Design review of a nanobody against a Bacillales DUF2283 domain-containing protein

Target sequence: MRRKFSPVRSDNKIEYEFSGELVKVTYTALTIEENKGFPVTIIETETTDIFDFSKFPNGEAVVSEIETTLSINPFISIKRINDVLELEVINYIEANATEEEKYPKWEEI

Starting nanobody sequence: QVQLVESGGGLVQAGGSLKVSCAASGRTFRFLILAWFRQAPGKEREFVSGIYTDGDAHYADSVKGRFTISRDNTKNTVSLQMDSLKPEDTAVYYCAARSATFRLSTNPDDYRYWGQGTQVTVSS

Predicted complex (target, then binder):
Amino acid sequence: MRRKFSPVRSDNKIEYEFSGELVKVTYTALTIEENKGFPVTIIETETTDIFDFSKFPNGEAVVSEIETTLSINPFISIKRINDVLELEVINYIEANATEEEKYPKWEEI
Amino acid sequence: QVQLVESGGGLVQAGGSLKVSCAASGRTFRFLILAWFRQAPGKEREFVSGIYTDGDAHYADSVKGRFTISRDNTKNTVSLQMDSLKPEDTAVYYCAARSATFRLSTNPDDYRYWGQGTQVTVSS
Repeated sequence: MRRKFSPVRSDNKIEYEFSGELVKVTYTALTIEENKGFPVTIIETETTDIFDFSKFPNGEAVVSEIETTLSINPFISIKRINDVLELEVINYIEANATEEEKYPKWEEI
Repeated sequence: QVQLVESGGGLVQAGGSLKVSCAASGRTFRFLILAWFRQAPGKEREFVSGIYTDGDAHYADSVKGRFTISRDNTKNTVSLQMDSLKPEDTAVYYCAARSATFRLSTNPDDYRYWGQGTQVTVSS
């Protein structure tokens, strides 16, 4: 299968585990609870989902219609072209990201 | 959004046959895993049959050999042919769908899209 990251600047975290056409996604959101006094509280909320593309047909999904237990939709595109799965997924990057992180390419995985 | 509408329910005598169908709206039918669930009065909703995008079909043990699931990707329909019907098959039959980004599931909580149901009644 092939994968491309779509870079997004964020303090949130997203992690991917690829095993064949199984994809485990873990999303961590940072929430700031403002107390009227000092200091503020930072809360991390983690959600996880497991996707299985082994039965995904040739063609392109409508990614906005994917249901997930994650609090965000990690997919930018989901395609199978000539039996090859191609996934473009969100990657959160920091302000000091490398050129490779800013301008990712399709990778065989 | 996917909308699902069941049809074809009714009253049939034991040993008879009935076909229920589900029409799907939207452009994503070919990317859906489709399933039939049923619920008898006072019971939980239970898995009956499911079908992958490629036509790979699965059945609950209680209906194997009597029920046949099929799909028509040009008409955006999934159908359940029910033969050798028994009074125990009496239930509301529900069409359900989930994205082919997952596996088929026998747990109704894993399905986001549901029809309104069609009543099947098998008299003795």

The site ran from target D49 to T69, mixing acidic residues (D49, D52, E65, E67) with hydrophobic ones (F51, F53, F56, I66) and the basic K55. Residues are numbered sequentially along each chain, not by an antibody scheme. All structures and binding outcomes here were computed, and none was measured. Each mutant was built on the current lead, initially the starting nanobody, and compared with it.

S99A changed a CDR3 serine that grazed target I66. The calculation disfavored it, and it was dropped. Alanine made no stable contact, though so marginal a loss explains little.

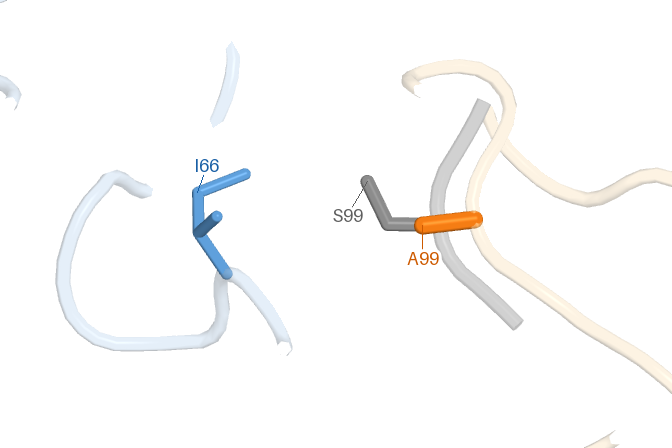
S99A beside target I66, with the old side chain gray, the new one orange and the target blue. Each close-up shows one of several predicted models, with close polar atoms joined by dashes; the text follows the consensus of the predictions, so the two can differ.

T28S and F102N came together. In CDR1, T28 had touched target V62 and hydrogen-bonded to E65, while CDR3's F102 lay against target D49, F51 and E67. The pair was predicted to improve binding and became the current lead. S28 kept the hydrogen bond, and N102 traded packing for a backbone bond with target D52. Neither mutation could be credited alone.

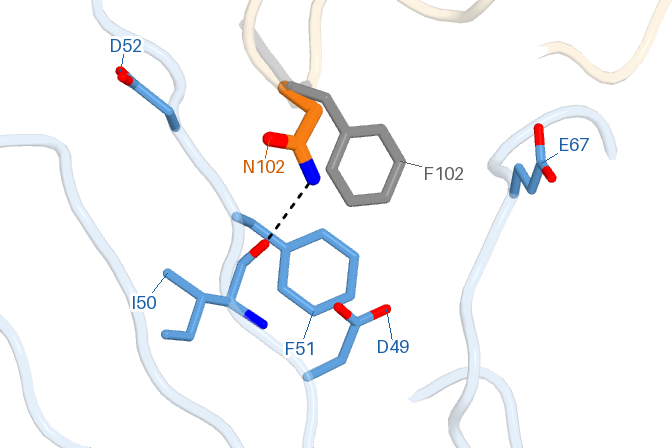
F102N with target D49, I50, F51, D52 and E67.

Y52F altered a CDR2 tyrosine resting on target K55, and D109S an aspartate with no lasting contact. This mutant was predicted to impair binding and was set aside. F52 still met the lysine, and binder T101 replaced A100 against target F56, leaving no obvious cause.

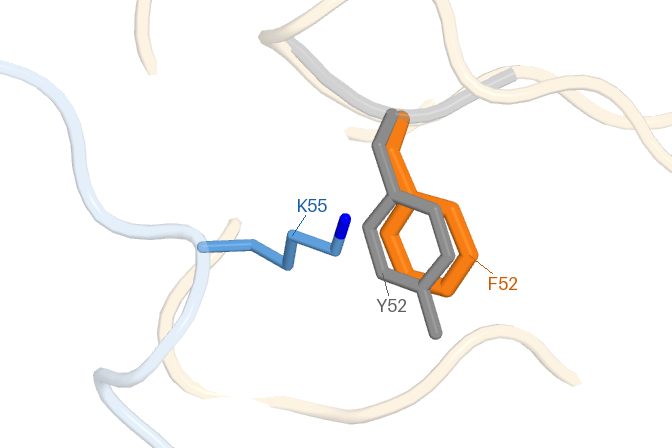
Y52F next to target K55.

R30L, S99Q and R103S replaced, respectively, a hydrogen bond donor to the target's N58 backbone, a serine against target I66 and a salt-bridge partner of target D52. The calculation strongly disfavored them, so the lead stood. L30 only brushed target P57, Q99 bonded to target E65 while binder S28 let go of it, and S103 hydrogen-bonded to D52. Losing both arginines from an acidic site may have been costly.

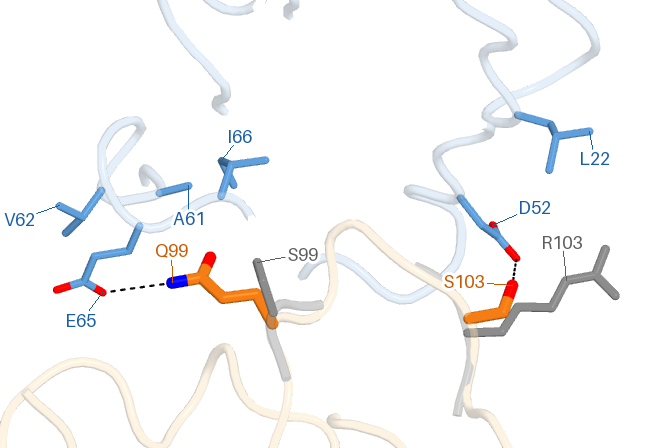
S99Q and R103S among target L22, D52, A61, V62, E65 and I66.

D110L replaced an aspartate at the fringe of target E67. Predicted binding was essentially unchanged, and the mutation was not kept. Leucine stayed equally peripheral, suggesting that this position contributed little.

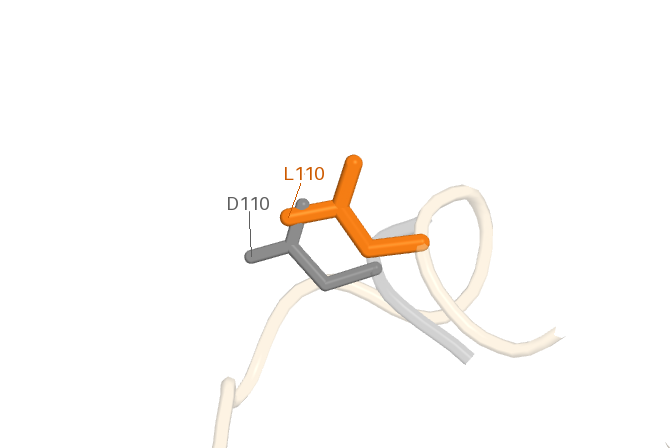
D110L, with no target residue near enough to be drawn.

R30T, D54E and Y111F followed. R30 had bonded to the target's N58 backbone, D54 had paired with target K55, and Y111 had no stable contact. The combination was predicted to be damaging and was discarded. T30 grazed target P57, and the longer E54 lay against that proline without the salt bridge. Either lost polar link could have mattered.

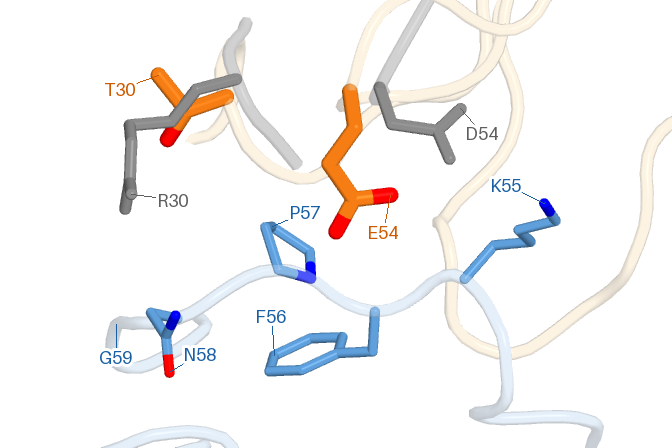
R30T and D54E along target K55, F56, P57, N58 and G59.

N102Y changed the asparagine whose backbone bonded to target D52. It was predicted to be advantageous and became the current lead. Tyrosine covered target D49, F51 and E67, much as the original phenylalanine had, and added hydrogen bonds to D49 and the E67 backbone. A ring with a polar tip probably suited this partly hydrophobic, partly acidic patch.

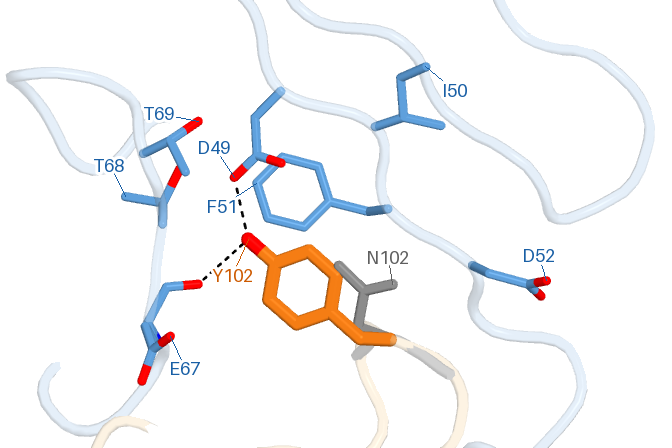
N102Y amid target D49, I50, F51, D52, E67, T68 and T69.

Y52R exchanged the ring resting on target K55 for an arginine. The calculation disfavored the mutant, which went no further. R52 found no steady partner, and binder D54 and D56 both lost their salt bridges to K55. A positive charge beside the lysine may have repelled it or competed for those aspartates.

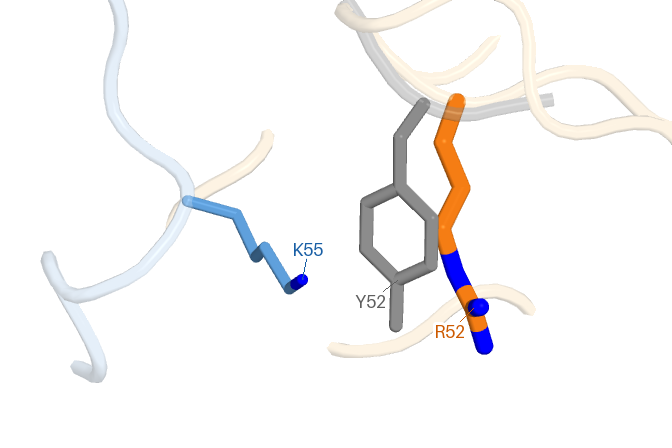
Y52R near target K55.

S28G removed a hydroxyl bonded to target E65, and D110T changed the residue skirting target E67. Both were predicted to be tolerated, with no clear gain, and the lead was retained. G28 bonded to E65 through its backbone, which plausibly compensated, while T110 made no lasting contact.

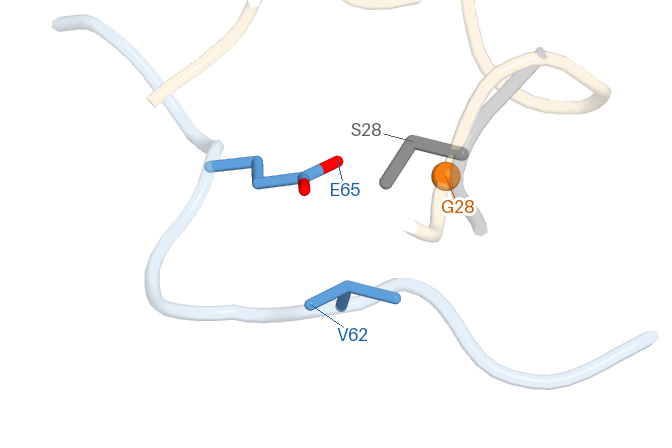
S28G with target V62 and E65.

F31L, Y102V and R103K were tried together. CDR1's F31 had covered target F56, P57 and G59 through A61, Y102 had engaged target D49, F51 and E67, and R103 had touched target D52, S54 and K55. The trio was predicted to impair binding severely and was dropped. L31 reached only F56 and P57, while V102 and K103 met only D52. The smaller side chains probably left too much surface uncovered.

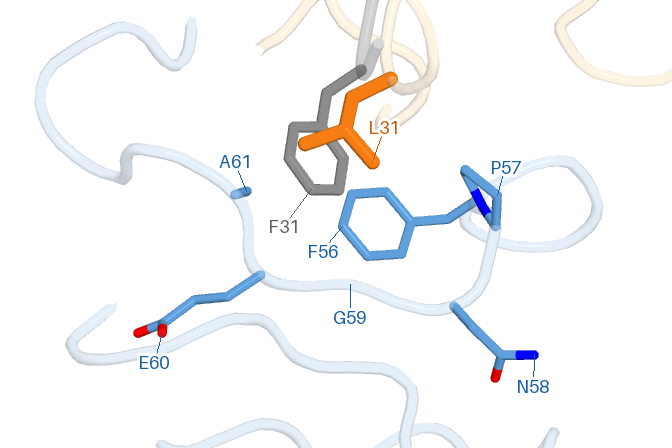
F31L against target F56, P57, N58, G59, E60 and A61.

F31R, A100G and R112T altered the same CDR1 ring, an alanine against target F56 and an arginine against target E67. This mutant was heavily disfavored by the calculation and abandoned. It could not be placed reliably on the target, so its contacts were unknown. Stripping hydrophobic cover from F56 was one possible cause.

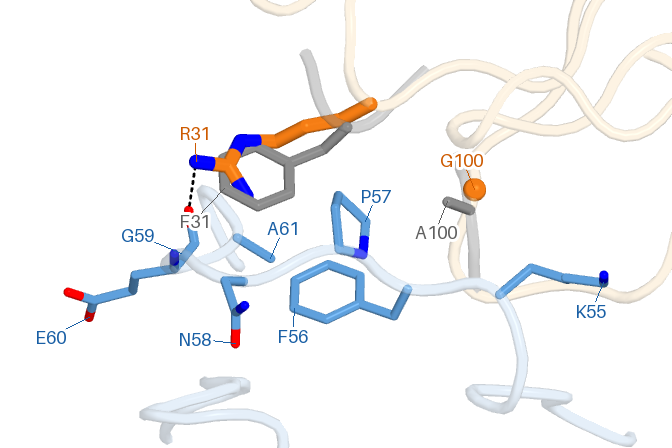
F31R and A100G with the target loop from K55 to A61.

Y52E, T101V and Y113K came next. Y52 had rested on target K55, T101 had touched target F53 and I66 with a backbone bond to D52, and Y113 had bonded to the target's E65 backbone. The calculation favored the set, making it the current lead. E52 stayed against K55, V101 kept the threonine's contacts and added target F51 and F56, and K113 formed a salt bridge with target E67. Better hydrophobic fit and charge matching were both plausible, but the mutations' contributions were not separated.

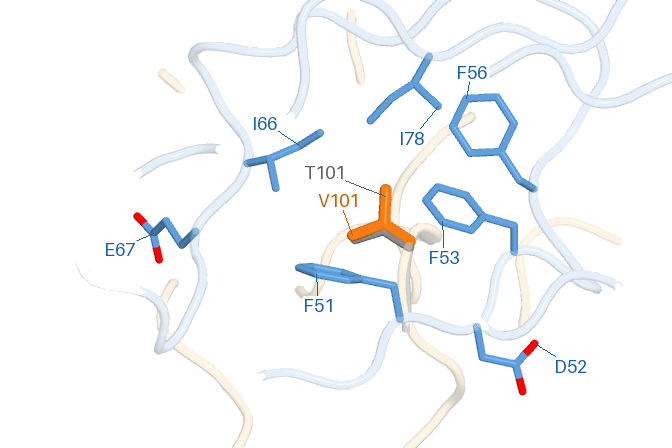
T101V among target F51, D52, F53, F56, I66, E67 and I78.

V101R replaced the valine nestled among target F51, F53, F56 and I66. It was predicted to be highly damaging and was not adopted. Arginine gained a salt bridge to target D49 and a bond to the E67 backbone, but binder Y102 lost that backbone bond and its packing on target D49 and F51. The long, charged side chain apparently displaced its neighbor.

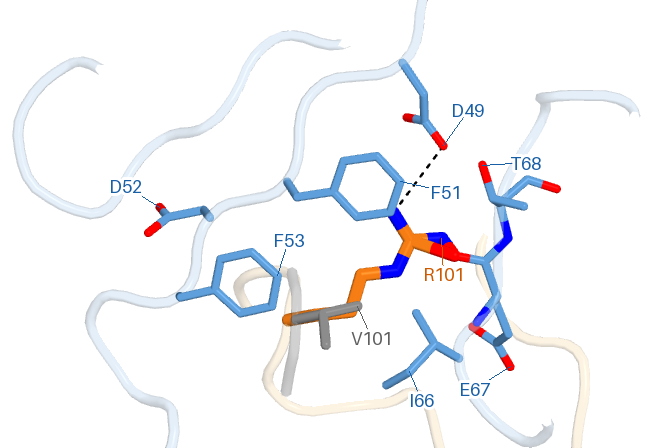
V101R with target D49, F51, D52, F53, I66, E67 and T68.

V101T, Y102F and K113Y restored the starting residues in place of that valine, the tyrosine bonded to target D49 and E67, and the lysine paired with E67. The reversal was predicted to impair binding, so the lead held. T101 gave up target F51 and F56, F102 still packed but lacked the tyrosine's hydrogen bonds, and Y113 traded the salt bridge for the target's E65 backbone. Any of these losses could have contributed.

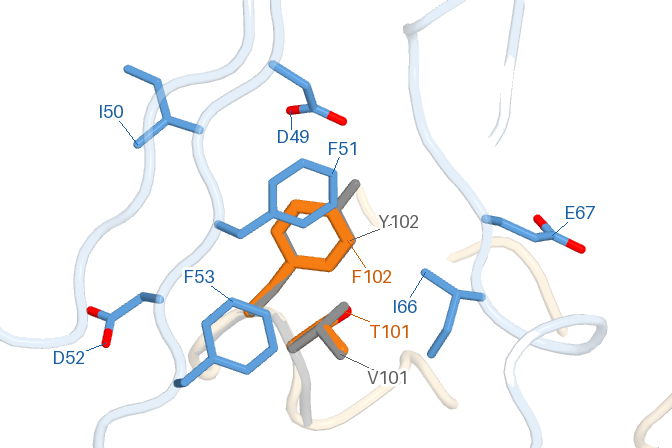
Y102F and V101T beside target D49, I50, F51, D52, F53, I66 and E67.

R30D and R103N changed the arginine bonded to the target's N58 backbone and the one touching target D52, S54 and K55. The pair was disfavored by the calculation and left behind. D30 only skimmed target P57, and N103 kept just D52. Lost reach and positive charge may have outweighed relief from repulsion between R103 and K55.

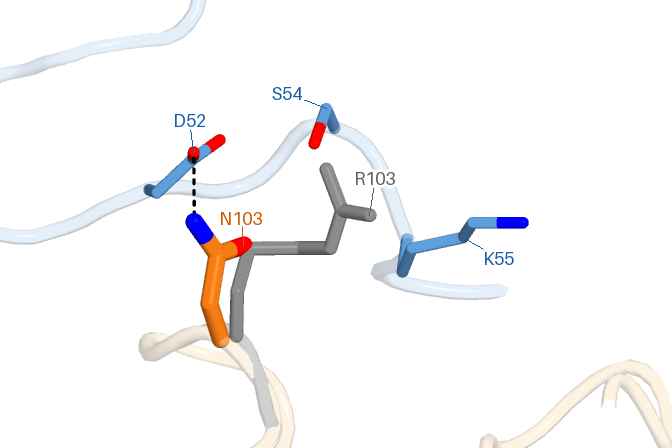
R103N near target D52, S54 and K55.

Y102G removed the ring that engaged target D49, F51 and E67. Binding was predicted to suffer, and tyrosine stayed. Glycine offered only a backbone bond to target D52, and binder V101 slipped off target F56. New hydrogen bonds from binder S99 apparently did not compensate.

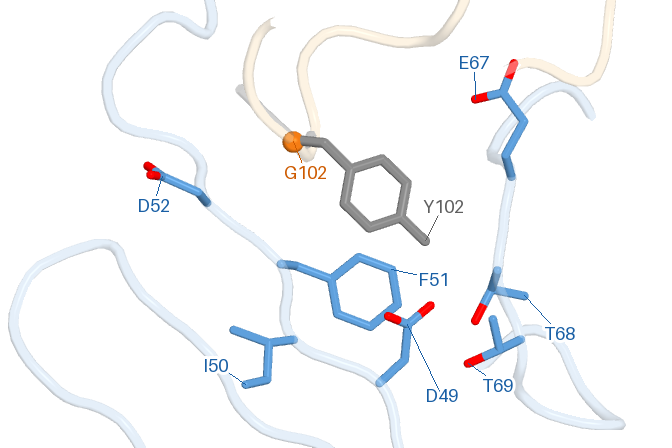
Y102G with target D49, I50, F51, D52, E67, T68 and T69.

F31Y added a hydroxyl to the ring covering target F56, P57, G59 and E60, while Y102V shortened the residue on target D49, F51 and E67. The mutant was predicted to be very damaging and was dropped. Y31 kept its packing and bonded to the E60 backbone, whereas V102 hardly reached the target and binder V101 lost F51. This pointed toward Y102V, without isolating it.

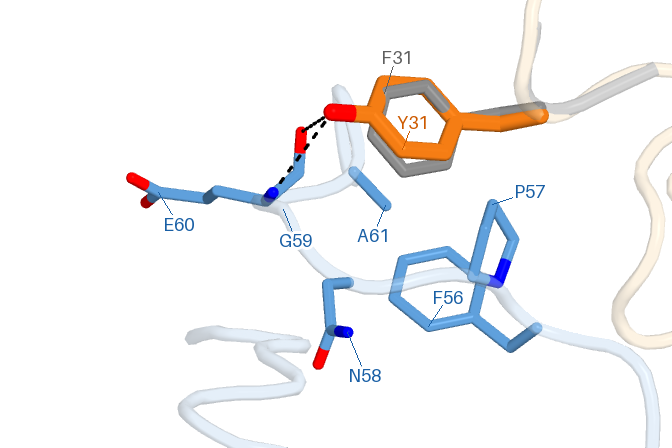
F31Y against target F56, P57, N58, G59, E60 and A61.

The best design overall carried T28S, Y52E, T101V, F102Y and Y113K. It had a confidently modelled interface and was predicted to bind far better than the starting nanobody.

Final nanobody sequence: QVQLVESGGGLVQAGGSLKVSCAASGRSFRFLILAWFRQAPGKEREFVSGIETDGDAHYADSVKGRFTISRDNTKNTVSLQMDSLKPEDTAVYYCAARSAVYRLSTNPDDYRKWGQGTQVTVSS

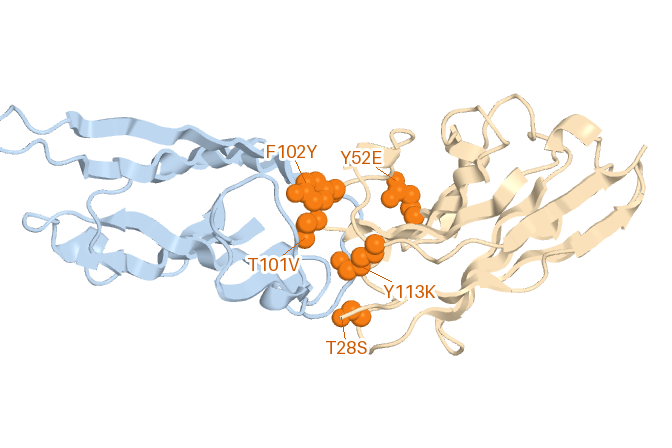
The final complex, with the target pale blue, the binder pale orange and side chains differing from the start as orange spheres.

For this target, the predictions favored a compact hydrophobic residue at binder position 101, among target F51, F53, F56 and I66, beside a tyrosine at 102 that both packed and hydrogen-bonded. They also favored acidic residues at binder 52, 54 and 56 around target K55, lysine at 113 facing target E67, phenylalanine at 31 and arginines at 30 and 103, although these preferences rested largely on combined mutations. Binder positions 28 and 110 appeared permissive. The predictions argued against arginine at 52 or 101, small residues at 102, alanine at 99, and any new salt bridge gained at the expense of a neighbor's packing.